A methionine on one of the target's helices lies beneath a leucine, a tyrosine and a phenylalanine of the starting binder, in a site otherwise rich in arginine and glutamate. The target is a phage protein of the HK97 gp10 family from Micrococcales, and the binder is a nanobody, numbered sequentially along its chain.

Target sequence: MFDMSEVNELAQDLVKSEAKVRDEGKRIVKRGAMNVKRTARQMILASAGSRHPKWYPSSIDFDLDDDGLVAEVGPRLGKKQAFLGKILEYGTATNPPHPHMNPAADEEEPRMQEAVANMVKRALS

Starting nanobody: QVQLVESGGGLVQAGGSLRLSCAASGSIFSEFIAGWYRQAPGKQRELVAAILPTGYSFYADSVKGRFTISRDNAKNTVYLQMNSLKPGDTAVYYCNLDKPGYDEDSTYWGQGTQVTVSS

Predicted starting complex, target first:
């Protein structure tokens, strides 16, 4: 699973302050996770080409914690070919890397930070 | 609204090259994932190449090493340089801008430009 801890931490702090802010924070976390999942799937489908593992892209999903304030995004254990995630991301001595999870997370981070900042602005007005 | 205008398509012999351009109207082009898709008659539209706001690009396996996507945010334009063209590349090519959002996604498509590769 790929790490979104900095954005998740800010969302947790805001949610503890108000119930309305908590609901907005959960929505932002879930939407960010969906965005990372979508981008990562798109990248690996394109990058791996005709030799890509047939079922691996559909193994990419997200899980929310009990409070809905922390998301983990990546290949879900138990899905077909999910175990290939690290091999595809980083490659091996004989296979080139196909980065998808790390670039997808890096791309989403500033968008999620902006969404959280906008939520804070709305809460303070 | 954002409007997309593709250009650069046409007829070319196998082994030749074309450069597609897609100019976007609007002030927030730099926030979009920009991409090229293609659709041959009777087939589903497929991703050819895309480039993230961060500059990270990715390609369909069938075009890797032959096609290069790039963007110029100052001109609100995304390009697809297509080299070593094959008859199997014949399709209508569509420009796409996609911005994942938190309230609502924004996605825009061009009208398409025909690329025909003769043998």
């Amino acid at each position: 699973m790929f790490d979104m801890s900095e954005v998740n931490e800010l969302a947790q702090d805001l949610v503890k302050s108000e119930a309305k802010v908590r609901d907005e924070g959960k929505r932002i976390v879930k939407r960010g996770a969906m965005n990372v999942k979508r981008t990562a799937r798109q990248m690996i489908l394109a990058s791996a080409g005709s030799r890509h593992p047939k079922w691996y892209p559909s193994s990419i999903d997200f899980d929310l914690d009990d409070d809905g304030l922390v998301a983990e995004v990546g290949p879900r254990l138990g899905k077909k070919q999910a175990f290939l995630g690290k091999i595809l991301e980083y490659g091996t001595a004989t296979n080139p890397p196909h980065p998808h999870m790390n670039p997808a997370a890096d791309e989403e981070e500033p968008r999620m930070q902006e969404a959280v900042a906008n939520m804070v602005k709305r809460a303070l007005s | 609204q954002v409007q997309l205008v593709e250009s650069g398509g046409g007829l070319v012999q196998a082994g030749g090259s074309l450069r597609l351009s897609c100019a976007a109207s609007g002030s927030i082009f730099s926030e979009f994932i920009a991409g090229w898709y293609r659709q041959a008659p009777g087939k589903q539209r497929e991703l050819v190449a895309a480039i993230l706001p961060t500059g990270y690009s990715f390609y369909a396996d069938s075009v890797k090493g032959r096609f290069t996507i790039s963007r110029d945010n100052a001109k609100n334009t995304v390009y697809l340089q297509m080299n070593s063209l094959k008859p199997g590349d014949t399709a209508v090519y569509y420009c796409n801008l996609d911005k994942p959002g938190y309230d609502e996604d924004s996605t825009y498509w061009g009208q398409g430009t025909q690329v025909t590769v003769s043998s």

All structures here are modeled, and every statement about binding is a prediction drawn from them, not a measurement. Each design edits the parent sequence, the best one so far, and is compared with it.

## Design 1: Pro100 to aspartate

P100D is predicted to be harmful. In the binder's CDR3 loop, Pro100 rests against target Asn35, Arg38 and Arg111. Aspartate might seem a natural partner for two arginines, but the variant cannot be placed reliably. Its short side chain may offer too little nonpolar surface.

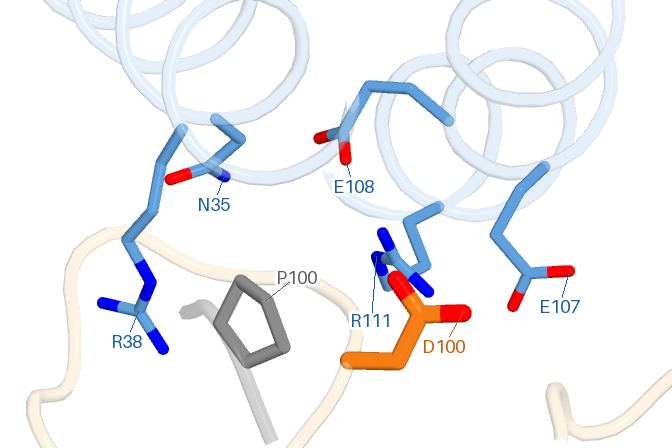
P100D laid onto the parent's pose near Asn35, Arg38 and Arg111, with the old side chain gray, the new one orange and target residues blue. The close-ups each come from a single predicted structure, whose polar contacts are dashed; a bond that most other predictions lack is treated as absent in the text.

## Design 2: Tyr102 to glutamine

Y102Q is disfavored by the calculation. Tyr102 of CDR3 nestles among target Ile28, Arg31, Gly32, Glu108, Arg111, Met112 and Ala115. It also hydrogen-bonds to Glu108 and, through its backbone, to Arg27. The variant's position is uncertain, but glutamine probably cannot fill the space the ring occupies.

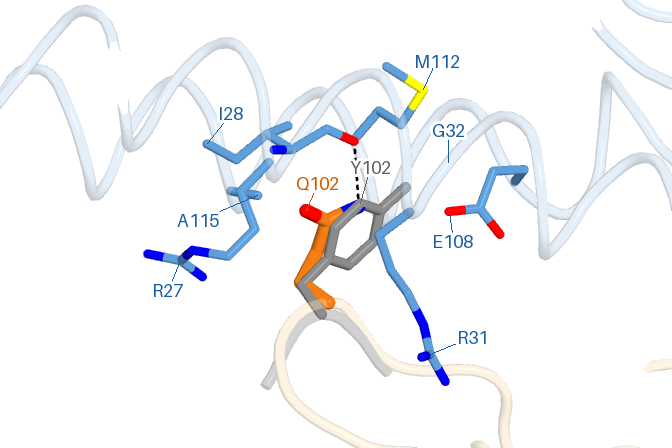
Y102Q among target Ile28, Arg31, Glu108 and Met112.

## Design 3: Leu52 to asparagine

L52N is predicted to destabilize the complex. Leu52, in CDR2, lies against target Met43 and Glu107. No dependable arrangement emerges with asparagine, whose polar amide is likely a poor substitute for hydrocarbon beside a methionine.

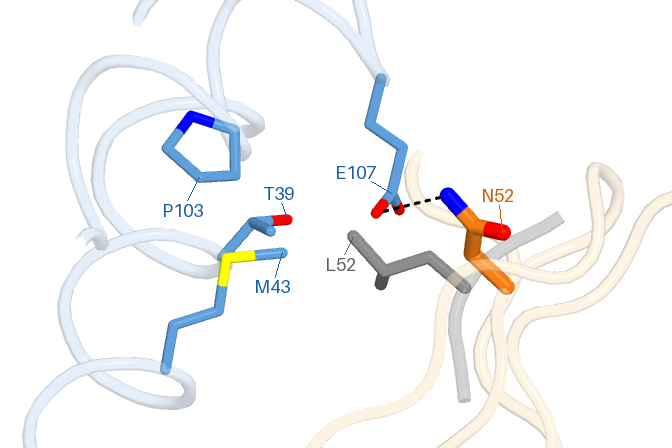
L52N near target Met43, Pro103 and Glu107.

## Design 4: Lys99 to arginine

K99R is predicted to be harmless, though it brings no gain. Neither residue at this CDR3 position keeps a lasting contact with the target, and the charge is unchanged. The parent sequence keeps lysine.

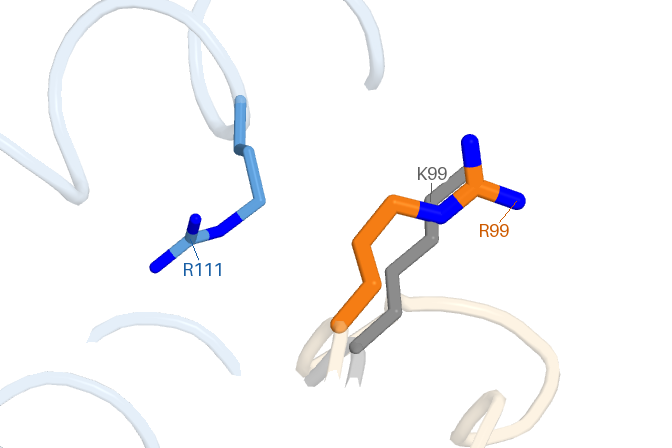
K99R with target Arg111.

## Design 5: Tyr56 to tryptophan

Y56W gives a predicted loss. Tyr56 of CDR2 sits against target Met43 and Pro103 and hydrogen-bonds to the backbone of Pro99. Tryptophan is also aromatic, but its double ring may be too bulky here; the model is too uncertain to confirm this.

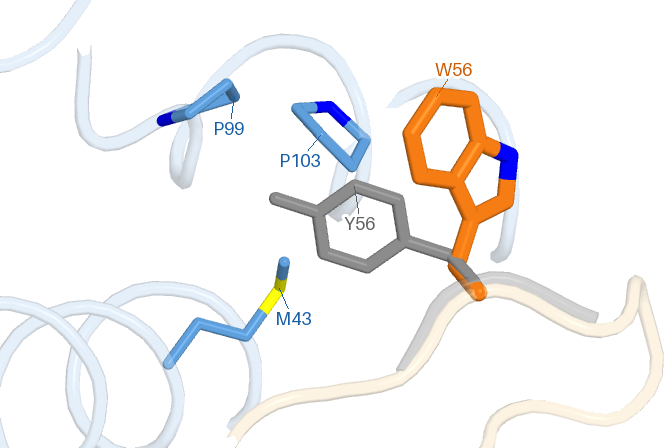
Y56W laid onto the parent's pose beside target Met43, Pro99 and Pro103.

## Design 6: Tyr56 to valine

With Y56V, the binder is predicted to bind more weakly, and again has no trustworthy placement. Valine is nonpolar but short, and probably cannot span target Met43 and Pro103 as tyrosine does. Together with tryptophan, it suggests that size and shape matter here.

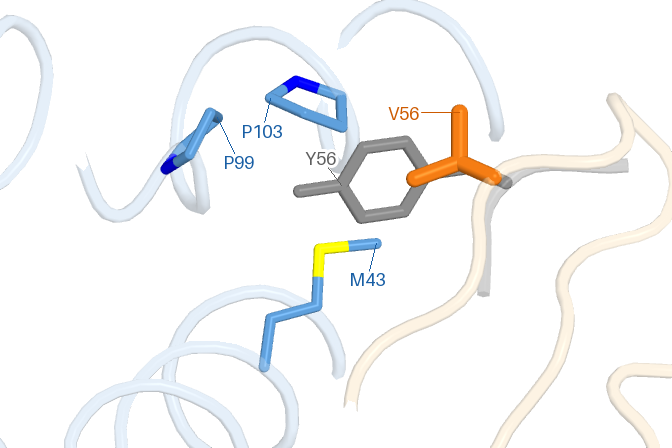
Y56V beside target Met43, Pro99 and Pro103.

## Design 7: Thr54 to lysine

T54K is predicted to be helpful. Thr54 of CDR2 only grazes target Glu107. Lys54 lies against that glutamate, hydrogen-bonds to it through its own backbone, and reaches the backbone of target Asp106 with another hydrogen bond. A long, positive side chain plausibly suits this acidic patch, although no salt bridge appears. Binder Asp61 loses its contact with target Gly49. T54K enters the parent sequence.

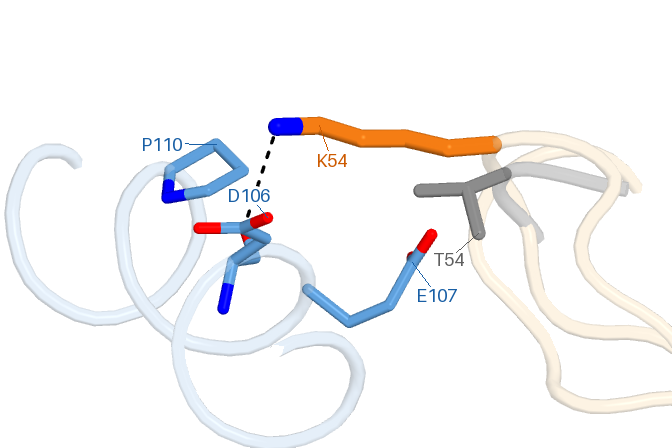
T54K near target Asp106, Glu107 and Pro110.

## Design 8: Tyr102 to glutamine, with Lys54 present

On the new parent, Y102Q produces a large predicted loss. The variant again lacks a reliable position on the target. Lys54 evidently cannot make up for removing the ring that lies between target Ile28 and Met112.

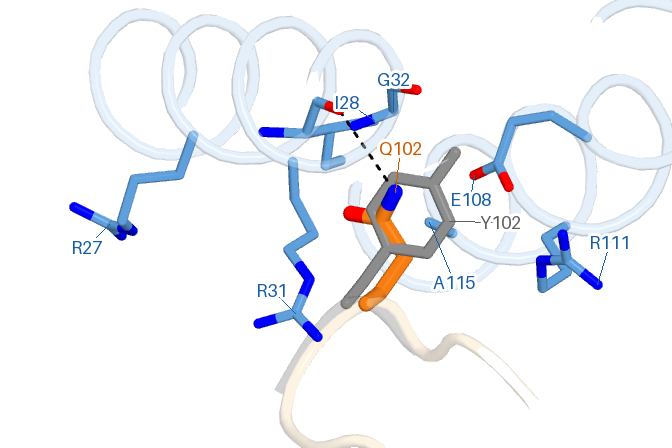
Y102Q among target Ile28, Arg31, Glu108 and Arg111.

## Design 9: Tyr59 to arginine

Y59R is neutral in the calculation. Both side chains at this CDR2 position merely brush target Ala46 and Ser47, so their different chemistry has little to act on. Binder Asp61 regains its contact with target Gly49, without evident benefit, and the edit is not kept.

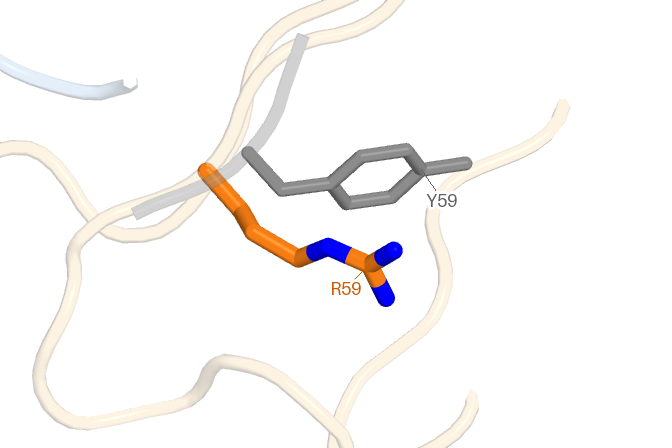
Y59R, with no target residue close enough to be drawn.

## Design 10: Tyr56 to phenylalanine

Y56F leaves predicted binding about the same. In the current parent, Tyr56 rests on target Met43, Pro99 and Pro103 without its earlier hydrogen bond, and phenylalanine touches the same residues. The six-membered ring seems to matter and the hydroxyl to be dispensable. Tyrosine stays.

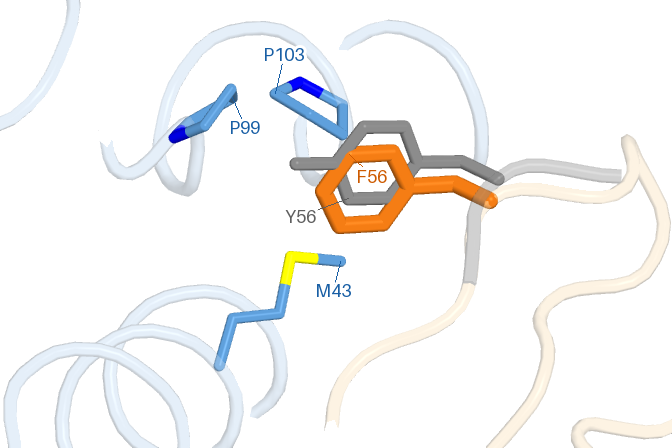
Y56F beside target Met43, Pro99 and Pro103.

## Design 11: Pro53 to threonine

P53T is predicted to stabilize the complex. Pro53 of CDR2 simply leans on target Glu107. Threonine keeps that contact and adds hydrogen bonds to the glutamate from both backbone and side chain. Proline has neither a backbone NH nor a hydroxyl to offer a carboxylate, which likely explains the difference. Binder Ile33 also comes into contact with Glu107. P53T joins T54K in the parent sequence.

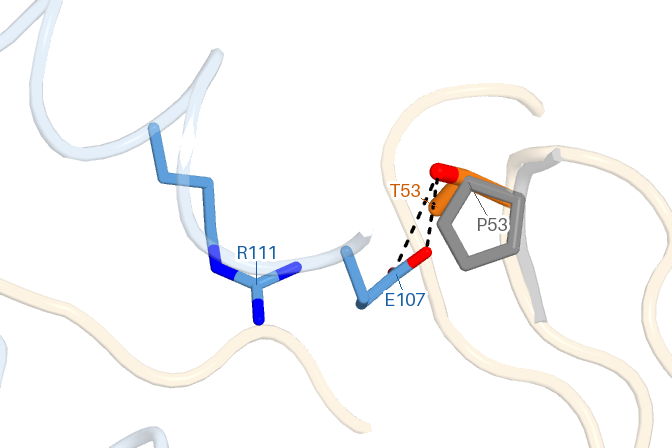
P53T near target Glu107 and Arg111.

## Design 12: Gly101 to asparagine

The calculation disfavors G101N. The backbone of Gly101, in CDR3, hydrogen-bonds to target Arg31 and Asn35, whereas asparagine keeps only the Arg31 bond. Binder Pro100 also loses a backbone hydrogen bond to target Arg111, and binder Asp105 its salt bridge with Arg38. These scattered losses suggest that adding a side chain disturbs the way the loop sits.

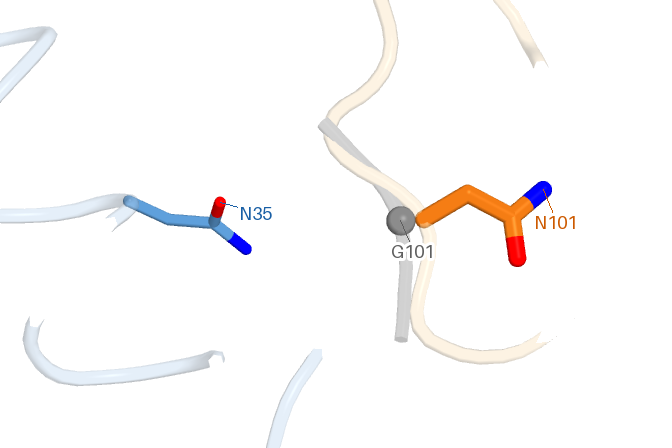
G101N beside target Asn35.

## Design 13: Leu52 to isoleucine

L52I is predicted to be very harmful. In this parent, Leu52 touches target Met43, Pro103 and Glu107. Isoleucine no longer reaches Pro103, and binder framework residue Tyr37 loses its hydrogen bond to target Gln42. Branching closer to the backbone may spoil the fit despite the identical composition, though these contacts only partly explain so large an effect.

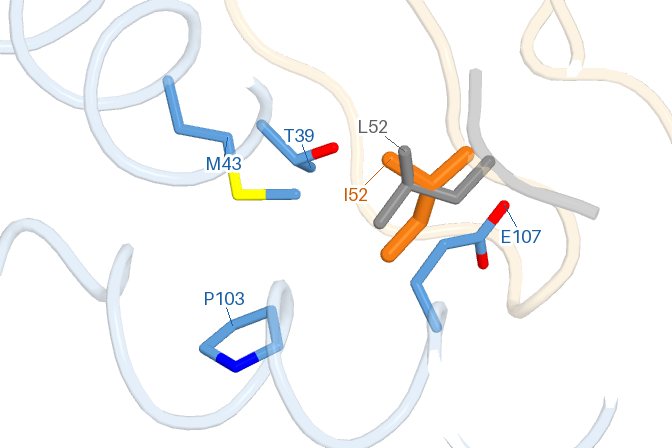
L52I near target Met43, Pro103 and Glu107.

## Design 14: Pro100 to lysine

P100K yields a predicted gain. In this parent, Pro100 touches target Asn35 and Arg111, with a backbone hydrogen bond to the latter. Lysine keeps that bond, adds a backbone bond to Asn35, and lies along Asn35 and Arg38. Its long hydrocarbon stem may supply packing that aspartate cannot, even beside a positive residue.

The gain comes despite the lost salt bridge between binder Asp98 and target Arg38, and lost contacts of binder Ile33 and Lys54 with target Glu107 and Pro110, respectively. P100K is carried forward.

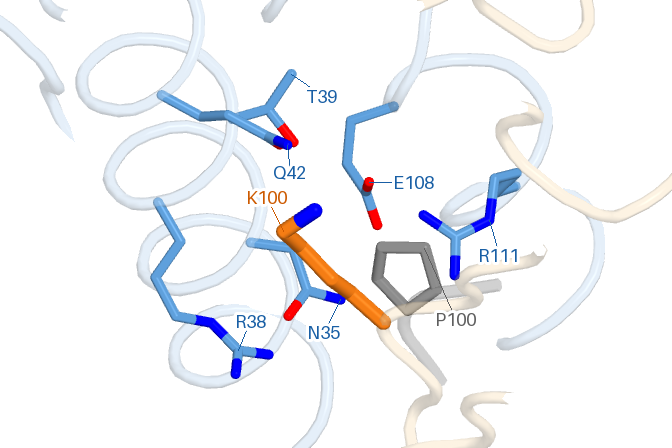
P100K near target Asn35, Arg38 and Arg111.

## Design 15: Tyr102 to aspartate

With Y102D, the binder is predicted to bind far more weakly. Aspartate makes a salt bridge with target Arg111 and a backbone hydrogen bond to Arg31, but gives up tyrosine's extensive packing and its bonds to Arg27 and Glu108. Binder Lys100 loses both backbone hydrogen bonds, and Lys64 its bond to the backbone of target Ser47, while Ile33 and Lys54 recover their contacts. As with glutamine, a smaller polar group seems unable to replace the ring.

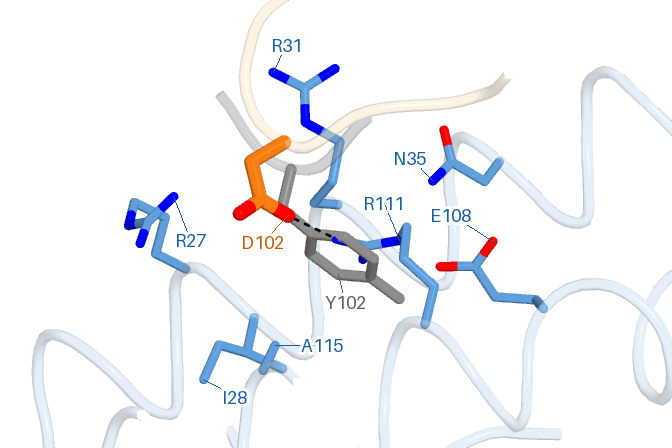
Y102D among target Arg31, Glu108 and Arg111.

## What the target wants

The best design combines P53T + T54K + P100K. It is predicted to bind much more tightly than the start, with moderate confidence in the modeled interface.

Final nanobody: QVQLVESGGGLVQAGGSLRLSCAASGSIFSEFIAGWYRQAPGKQRELVAAILTKGYSFYADSVKGRFTISRDNAKNTVYLQMNSLKPGDTAVYYCNLDKKGYDEDSTYWGQGTQVTVSS

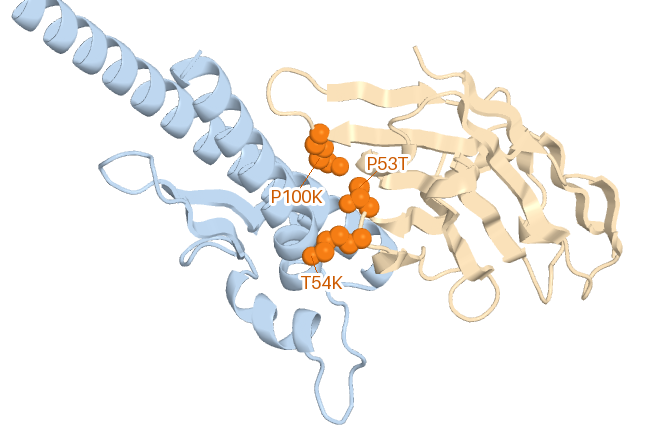
The final complex, with the target pale blue, the binder pale orange and the changed side chains as orange spheres.

The predictions favor closely fitted side chains at the binder's main packing positions: tyrosine at 102 between target Ile28 and Met112, leucine at 52 against Pro103 and Glu107, and tyrosine or phenylalanine at 56 over Met43. Near target Asp106 and Glu107 they favor hydrogen-bond donors, threonine at 53 and lysine at 54. Along target Asn35 and Arg38 they favor a long lysine at 100, followed by glycine at 101.

Binder Asp103 and Asp105 pair with target arginines, while Tyr37, Phe58, Asp61 and Lys64 meet the stretch from target Gln42 to Ser47, but their contributions are untested. The edits at 59 and 99 make little predicted difference.

The calculations argue against smaller polar residues at 102, asparagine or isoleucine at 52, tryptophan or valine at 56, aspartate at 100 and asparagine at 101. Although the site is rich in arginine, an added negative charge is not favored where it replaces a side chain that packs.